# Changes to a nanobody against the probable tyrosine-protein phosphatase DG1060

The target is the probable tyrosine-protein phosphatase DG1060: MAHHIPPLNFGMVADDLYRSGQPNELNFPFLEKLQLKKIIFLAPDDPSQQFQNFVEDQDIELIHLGMDTHQNPWNPISEEIVISALKIILNPDNYPLHIMCNLGRHRTGTVVGCLRKLQRWNLTSIFEEYRRFAGSKVKLLNEQFIELFDTDLVTYNNAPQWLYLS

The starting nanobody, numbered sequentially rather than by an antibody scheme: QVQLVESGGGLVQAGGSLRLSCAASGFTFKLYITHWYRQAPGKEREWVAAILSGSSETHYADSVKGRFTISRDNAKNTVYLQMNSLKPEDTAVYYCNVATFARGARLYDYWGQGTQVTVSS

Computed backbone of the complex, before any changes:
Amino acid sequence: MAHHIPPLNFGMVADDLYRSGQPNELNFPFLEKLQLKKIIFLAPDDPSQQFQNFVEDQDIELIHLGMDTHQNPWNPISEEIVISALKIILNPDNYPLHIMCNLGRHRTGTVVGCLRKLQRWNLTSIFEEYRRFAGSKVKLLNEQFIELFDTDLVTYNNAPQWLYLS
Amino acid sequence: QVQLVESGGGLVQAGGSLRLSCAASGFTFKLYITHWYRQAPGKEREWVAAILSGSSETHYADSVKGRFTISRDNAKNTVYLQMNSLKPEDTAVYYCNVATFARGARLYDYWGQGTQVTVSS
């Protein structure tokens, strides 16, 4: 049997679009099976050395959007970072794609919540998904971010097919 | 005209205690988070503690857990930082910060002027 252990808080957001916390060595065989092209990394600290080595060995492009956001771990992720992440997500050339932070909860959940808003999900459904992955703490401020986020700020040209079908 | 005024700083011997206050005025935001930060000379500003408006949810930096307590008095619109078992490493200017959505999904920071805490050995 394969030793294919998914990373913490793993989920499928859409076809070939995944979410999780930061993988460790036990998760690498699972990640290999996903055949990832790119990873969006939202955590403020650099990924672990083992994860950086894995990404290089697999020829995966790691896009670190969370750098220099250490100063306040309890504020929501910035609007600019969310827009940048969504532009990557809305380009099919970046697929298969994986979005992550340290625990796969709040930063990841905020970006995914704003994506669901682009997909025109009602807020009740968006918040149910957010809470399922996030657990508890400071989620009210992140949920307010998602509610206030203006999807017209995100421009895209040739989006993944799943965006048009939802 | 949001205003945040810190007070309660001073000189204290190691092992002592101080209580800092952050009095807020000039805003009516319903959801916001209040932070304490500190900055020692020549060092980067360091986050210390946070309390979310409308709840008793609090968070602390590892360096102060068990020694510092953040709290809020809604009647006085004031946030406190109780600092116990103070160490010389706690010497810094302490800043109160409020973060809230002031325009769309852009989070805006409001800062006080700071209050000096000096811990002698």
């Amino acid at each position: 049997m394969a030793h294919h252990i998914p990373p913490l808080n793993f989920g499928m957001v859409a076809d070939d679009l995944y979410r999780s916390g930061q993988p460790n060595e036990l998760n690498f065989p699972f990640l290999e099976k996903l055949q990832l092209k790119k990873i969006i990394f939202l955590a403020p600290d650099d990924p672990s050395q083992q994860f950086q080595n894995f990404v290089e060995d697999q020829d995966i492009e790691l896009i670190h959007l969370g750098m220099d956001t250490h100063q306040n771990p309890w504020n929501p992720i910035s609007e600019e970072i969310v827009i940048s992440a969504l532009k990557i997500i809305l380009n099919p050339d970046n697929y298969p794609l994986h979005i992550m932070c340290n625990l796969g909860r709040h930063r990841t959940g905020t970006v995914v919540g704003c994506l669901r808003k682009l997909q025109r999900w009602n807020l009740t459904s968006i918040f149910e998904e957010y809470r399922r992955f996030a657990g508890s703490k400071v989620k009210l401020l992140n949920e307010q971010f998602i509610e206030l986020f203006d999807t017209d700020l995100v421009t895209y040209n040739n989006a993944p097919q799943w965006l048009y079908l939802s | 005209q949001v205003q945040l005024v810190e007070s309660g700083g001073g000189l204290v011997q190691a092992g002592g205690s101080l209580r800092l206050s952050c009095a807020a005025s000039g805003f009516t935001f319903k959801l916001y988070i209040t932070h304490w930060y500190r900055q020692a000379p020549g060092k980067e500003r360091e986050w210390v503690a946070a309390i979310l408006s409308g709840s008793s949810e609090t968070h602390y930096a590892d360096s102060v857990k068990g020694r510092f307590t953040i709290s809020r008095d809604n009647a006085k619109n004031t946030v406190y930082l109780q600092m116990n078992s103070l160490k010389p490493e706690d010497t810094a200017v302490y800043y109160c910060n409020v973060a809230t959505f002031a325009r769309g999904a852009r989070l805006y920071d409001y800062w006080g002027q700071g209050t000096q805490v000096t811990v002698s050995s």

All structures and outcomes here are computed, not measured, and real binding may differ.

## Isoleucine 33 to methionine, glutamate 57 to histidine, asparagine 97 to histidine

What happens with a change in each of the nanobody's binding loops, CDR1, CDR2 and CDR3?

Prediction: The mutant comes out far behind the starting design. Met33 keeps isoleucine's contact with target Leu141 and also reaches target Trp74. His57 loses glutamate's faint contact with target Lys137 and Val138, while position 97 has no lasting contact either way. Removing a negative charge near a lysine may hurt, but no change is isolated.

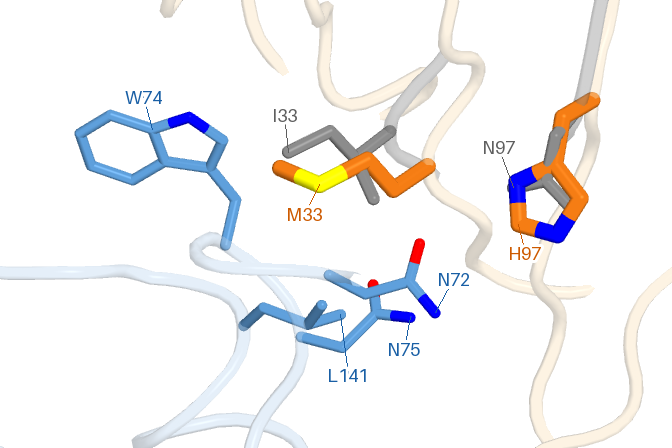
Isoleucine 33 to methionine and asparagine 97 to histidine, with old side chains gray, new ones orange, and target Asn72, Trp74, Asn75 and Leu141 blue. These views use one predicted model apiece and draw its polar contacts as dashes; the discussion ignores those that don't recur across predictions.

## Serine 55 to glycine

Does removing this small CDR2 side chain matter?

Prediction: It is expected to impair binding greatly. Ser55 has no stable contact with the target, yet the mutant cannot be placed reliably. Glycine may make the loop too flexible.

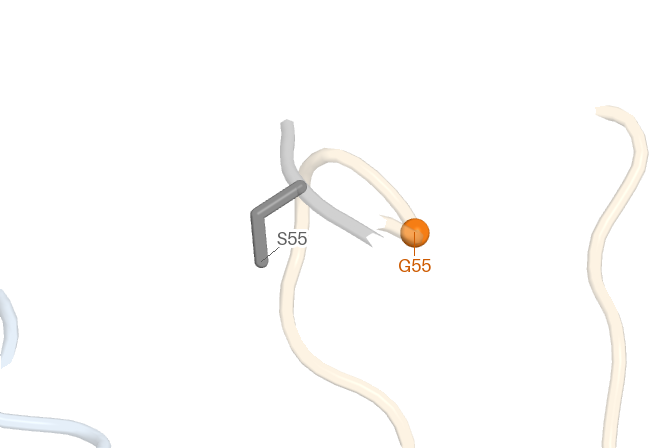
Serine 55 to glycine, overlaid on the earlier pose, with no target residue close enough to draw.

## Leucine 52 to glutamine, glycine 104 to tyrosine, arginine 106 to tyrosine

How does a polar residue in CDR2 fare alongside two aromatic rings in CDR3?

Prediction: This mutant falls far behind the start. Originally, Leu52 rests against target Leu140, Gly104 grazes target Leu148, and Arg106 forms salt bridges with target Glu79 and Glu80. The mutant's placement is uncertain, but losing hydrophobic packing and charge pairing could both contribute.

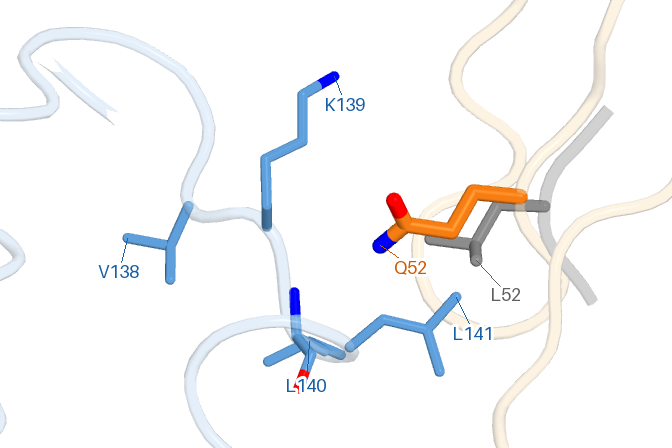
Leucine 52 to glutamine, with target Val138, Lys139, Leu140 and Leu141.

## Alanine 50 to proline, asparagine 97 to arginine

What do proline in CDR2 and arginine in CDR3 bring?

Prediction: Together they are predicted to impair binding severely. Pro50 presses on target Trp74, which alanine only brushes, and Arg97 gains a hydrogen bond to target Asn75. However, binder His35 trades its own bond to that asparagine for contact with the tryptophan, and binder Phe101 loses target Gln144 and Leu148. The new contacts seem to displace more useful ones.

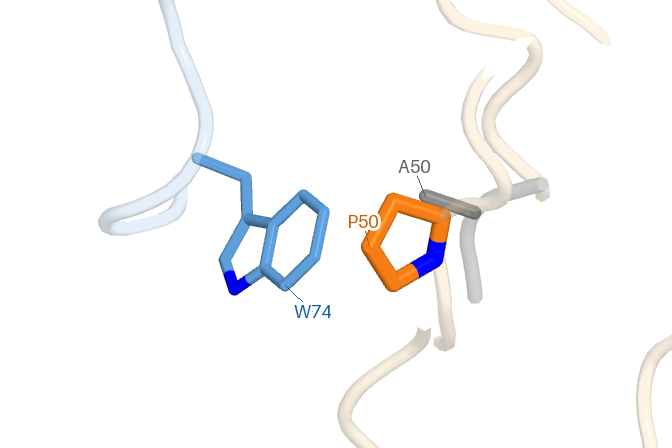
Alanine 50 to proline, beside target Trp74.

## Isoleucine 33 to leucine, alanine 105 to threonine, aspartate 109 to tyrosine

What if one CDR1 side chain is reshaped and two in CDR3 grow?

Prediction: The combination lands far behind the start. Beforehand, Ile33 meets target Leu141, Ala105 nestles against target Phe145, Leu148 and Phe149, and Asp109 skims target Asn75. Polar, branched threonine may suit alanine's hydrophobic surroundings poorly, but the mutant yields no dependable complex to show the cause.

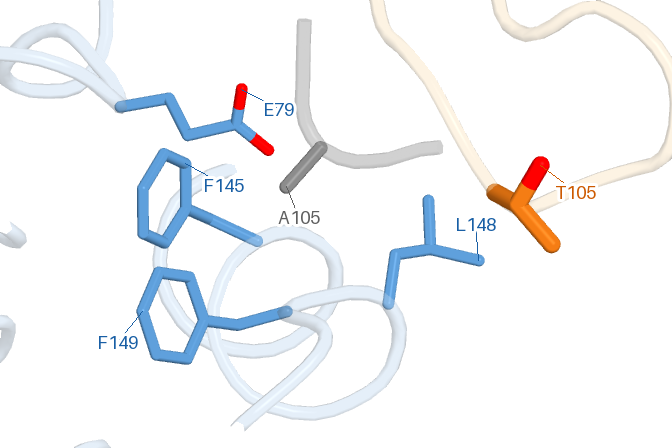
Alanine 105 to threonine, overlaid on the earlier pose, with target Glu79, Phe145, Leu148 and Phe149.

## Phenylalanine 101 to tryptophan, leucine 107 to glutamine

How does CDR3 respond to a larger ring and a polar side chain?

Prediction: The pair is expected to impair binding sharply. In the starting design, Phe101 lies among target Pro76, Leu141, Gln144, Phe145 and Leu148, and Leu107 leans on target Asn75. Tryptophan may be too bulky, though the mutant has no trustworthy pose and glutamine could also be responsible.

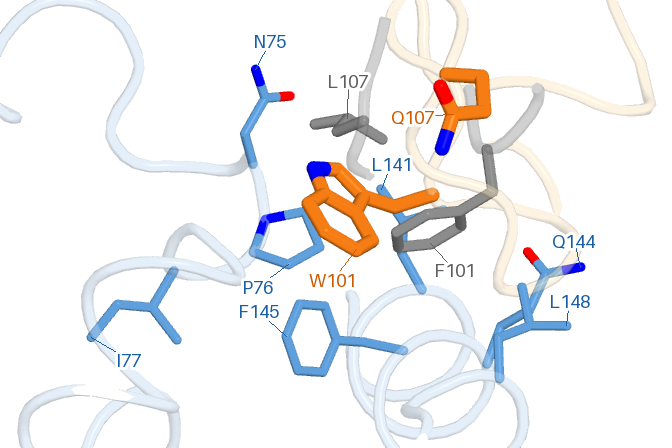
Phenylalanine 101 to tryptophan and leucine 107 to glutamine, overlaid on the earlier pose, with target residues including Asn75, Pro76 and Phe145.

## Tyrosine 108 to leucine

What follows from replacing this CDR3 ring alone?

Prediction: The mutant finishes far behind the start, which remains the running best. Neither side chain holds a contact with the target, yet binder Phe101 loses target Gln144 and Leu148, and binder Leu107 loses its packing against target Asn75. This suggests an indirect effect on loop shape.

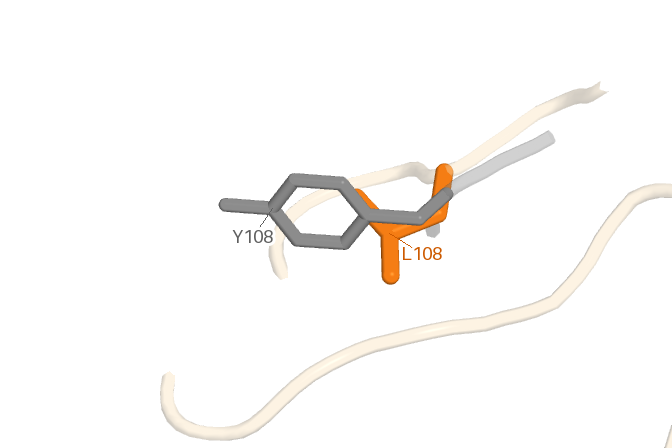
Tyrosine 108 to leucine, with no target residue near enough to show.

## Phenylalanine 101 to leucine, alanine 102 to glycine

What if two neighbouring CDR3 residues shrink?

Prediction: These changes are predicted to improve binding, and both enter the running best. Leu101 retains phenylalanine's contacts with target Pro76, Leu141, Gln144 and Phe145 but gives up Leu148, which Gly102, unlike alanine, lightly touches. Leucine may fit this largely hydrophobic surface more easily, or glycine may let the loop settle.

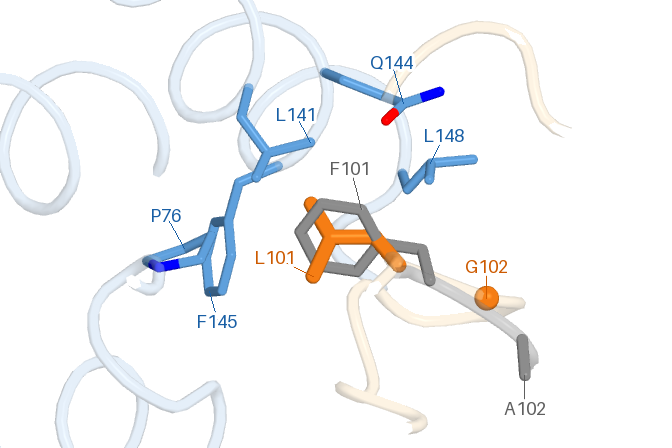
Phenylalanine 101 to leucine and alanine 102 to glycine, with target Pro76, Leu141, Gln144, Phe145 and Leu148.

## Glycine 54 to threonine, tyrosine 108 to leucine, aspartate 109 to glutamate

How does Leu108 fare in the altered CDR3, with a longer acidic neighbour and threonine in CDR2?

Prediction: The mutant comes out ahead and becomes the running best. Thr54 and Glu109 gain glancing contacts with target Leu140 and Asn75, respectively, while Leu108 still has no steady partner. Packing is lost between binder Ile33 and target Trp74, and between binder Leu107 and target Asn75. The contacts do not readily explain the gain, but Leu108's effect appears to depend on the accompanying residues.

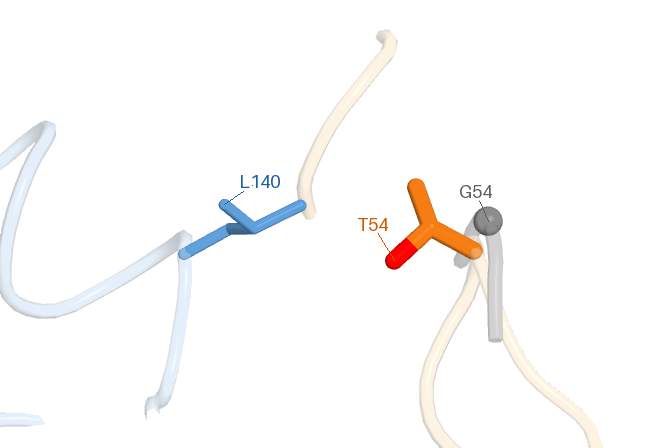
Glycine 54 to threonine, beside target Leu140.

## Leucine 101 to isoleucine, leucine 107 to valine

Does branching closer to the backbone matter at these CDR3 positions?

Prediction: It puts the mutant far behind the running best. Ile101 exchanges target Leu141 for Leu148, and Val107 sits more firmly against target Asn75 than leucine does. The nanobody shifts, and its Ala105 loses target Leu148, suggesting that the new shapes disturb the wider fit.

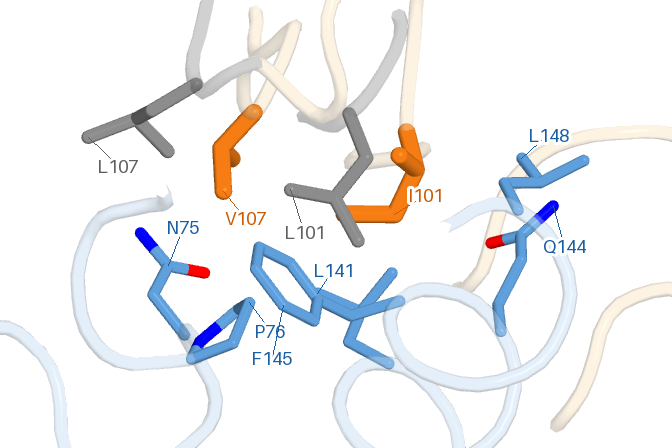
Leucine 101 to isoleucine and leucine 107 to valine, with target residues including Asn75, Leu141 and Leu148.

## Alanine 99 to valine, glycine 102 to leucine

What does extra hydrophobic bulk do here in CDR3?

Prediction: It is expected to impair binding. Val99 firms up alanine's faint contact with target Asn75, while Leu102, like glycine, only grazes target Leu148. Binder Gly104 also gains a backbone-to-backbone hydrogen bond with that target leucine. These added contacts leave the setback unexplained.

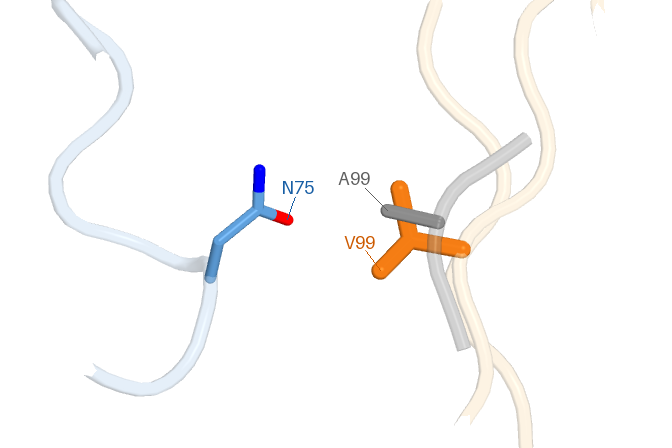
Alanine 99 to valine, beside target Asn75.

## Alanine 105 to valine, arginine 106 to histidine

What happens when one CDR3 residue grows and the next loses most of its charge?

Prediction: The mutant ends up far behind. Val105 keeps target Phe145 and Leu148 but exchanges Phe149 for Glu79. His106 merely brushes that glutamate, where arginine forms a salt bridge, and binder Leu101 loses target Pro76. Crowding, lost charge pairing or both could be responsible.

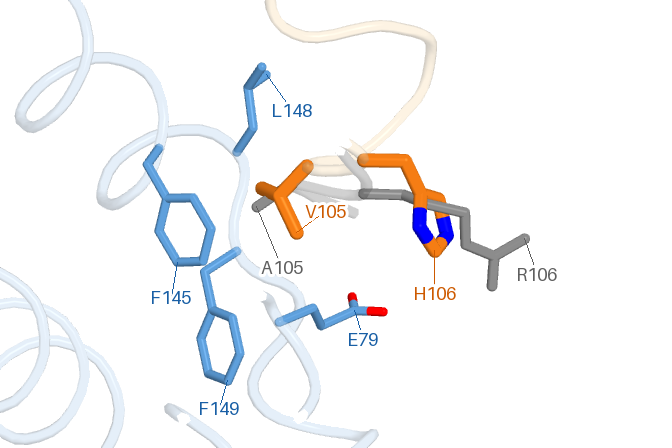
Alanine 105 to valine and arginine 106 to histidine, with target Glu79, Phe145, Leu148 and Phe149.

## Leucine 101 to isoleucine

What does this CDR3 change do by itself?

Prediction: On its own, it is predicted to impair binding. Ile101 keeps target Pro76, Gln144 and Phe145 and adds a backbone hydrogen bond to the glutamine, but loses target Leu141. Binder Ile33 and Leu107 regain packing against target Trp74 and Asn75, respectively. Leucine's shape, including its reach to target Leu141, seems worth more than these gains.

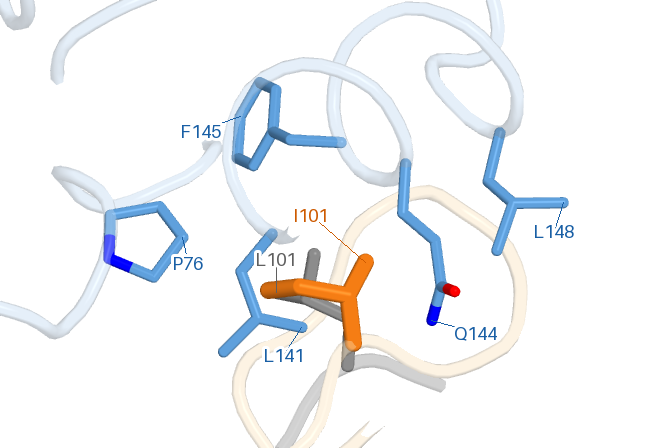
Leucine 101 to isoleucine, with target Pro76, Leu141, Gln144, Phe145 and Leu148.

## Histidine 59 to isoleucine, alanine 105 to leucine

How do more hydrophobic side chains fare at these CDR2 and CDR3 positions?

Prediction: They leave the mutant far behind the running best. Ile59 lies against target Trp74, as histidine does. Leu105 keeps target Phe145, Leu148 and Phe149 and adds Glu79, while binder Leu107 settles onto target Asn75. No lost contact explains the result, though leucine may crowd the site or histidine's ring may suit the tryptophan better.

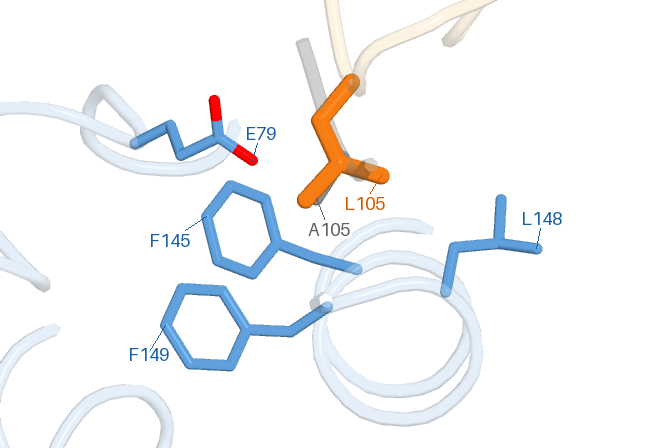
Alanine 105 to leucine, with target Glu79, Phe145, Leu148 and Phe149.

## Isoleucine 33 to leucine

What comes of making this CDR1 change alone?

Prediction: The change is expected to improve binding and is carried forward. Leu33 keeps isoleucine's contact with target Leu141 and adds target Trp74, plausibly bridging these hydrophobic side chains. Methionine reaches both too, but in a mutant that falls far behind with other changes present, so the bridge alone guarantees nothing.

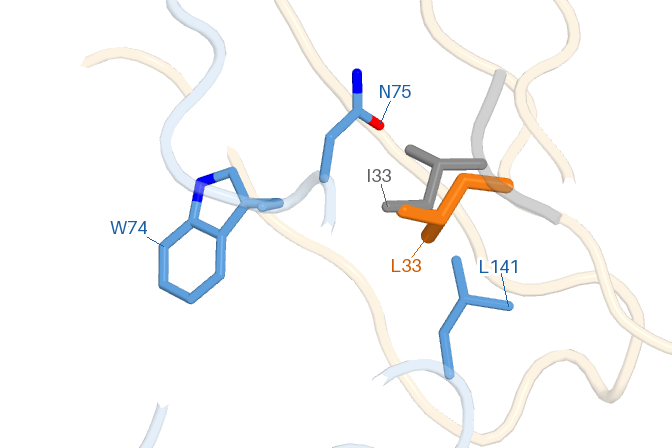
Isoleucine 33 to leucine, with target Trp74, Asn75 and Leu141.

## Which design leads overall?

The design carrying Leu33, Thr54, Leu101, Gly102, Leu108 and Glu109 comes out far ahead of the start in the prediction, with a confidently modelled interface.

Its sequence: QVQLVESGGGLVQAGGSLRLSCAASGFTFKLYLTHWYRQAPGKEREWVAAILSTSSETHYADSVKGRFTISRDNAKNTVYLQMNSLKPEDTAVYYCNVATLGRGARLLEYWGQGTQVTVSS

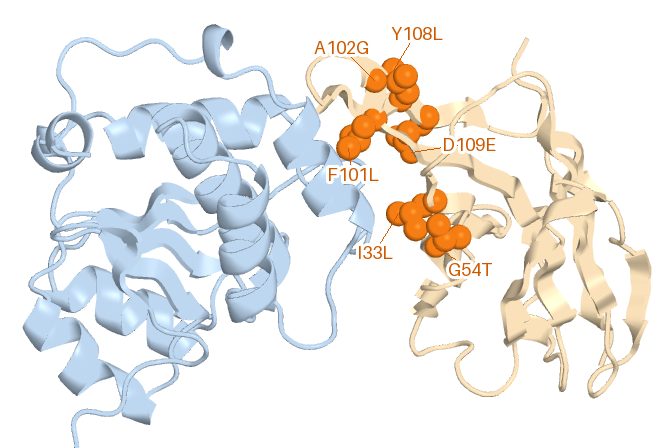
The whole final complex, with the target pale blue, the binder pale orange and side chains that differ from the start as orange spheres.

## What does this target want from a binder?

The predictions favor compact hydrophobic side chains against the target's helical surface. Binder Leu31 and Leu52 cover target Leu140, binder Leu101 spans target Pro76, Leu141, Gln144 and Phe145, and binder Ala105 fits against target Phe145, Leu148 and Phe149. Single changes favor leucine over isoleucine at both binder positions 33 and 101.

At the neighbouring target loop, the favored design offers hydrogen bonds and packing. Binder His35 bonds to target Asn72 and Asn75, and binder Tyr37 to Asn72, while binder Leu33, Trp47 and His59 gather around target Trp74.

The predictions disfavor glycine at binder position 55. They also disfavor mutants with tryptophan at 101, larger residues at 105 or a replacement for Arg106, although these always accompany other changes, and the arginine's salt bridge is not among the final design's main contacts. Overall, they favor a close fit in CDR3 over added bulk or extra contacts.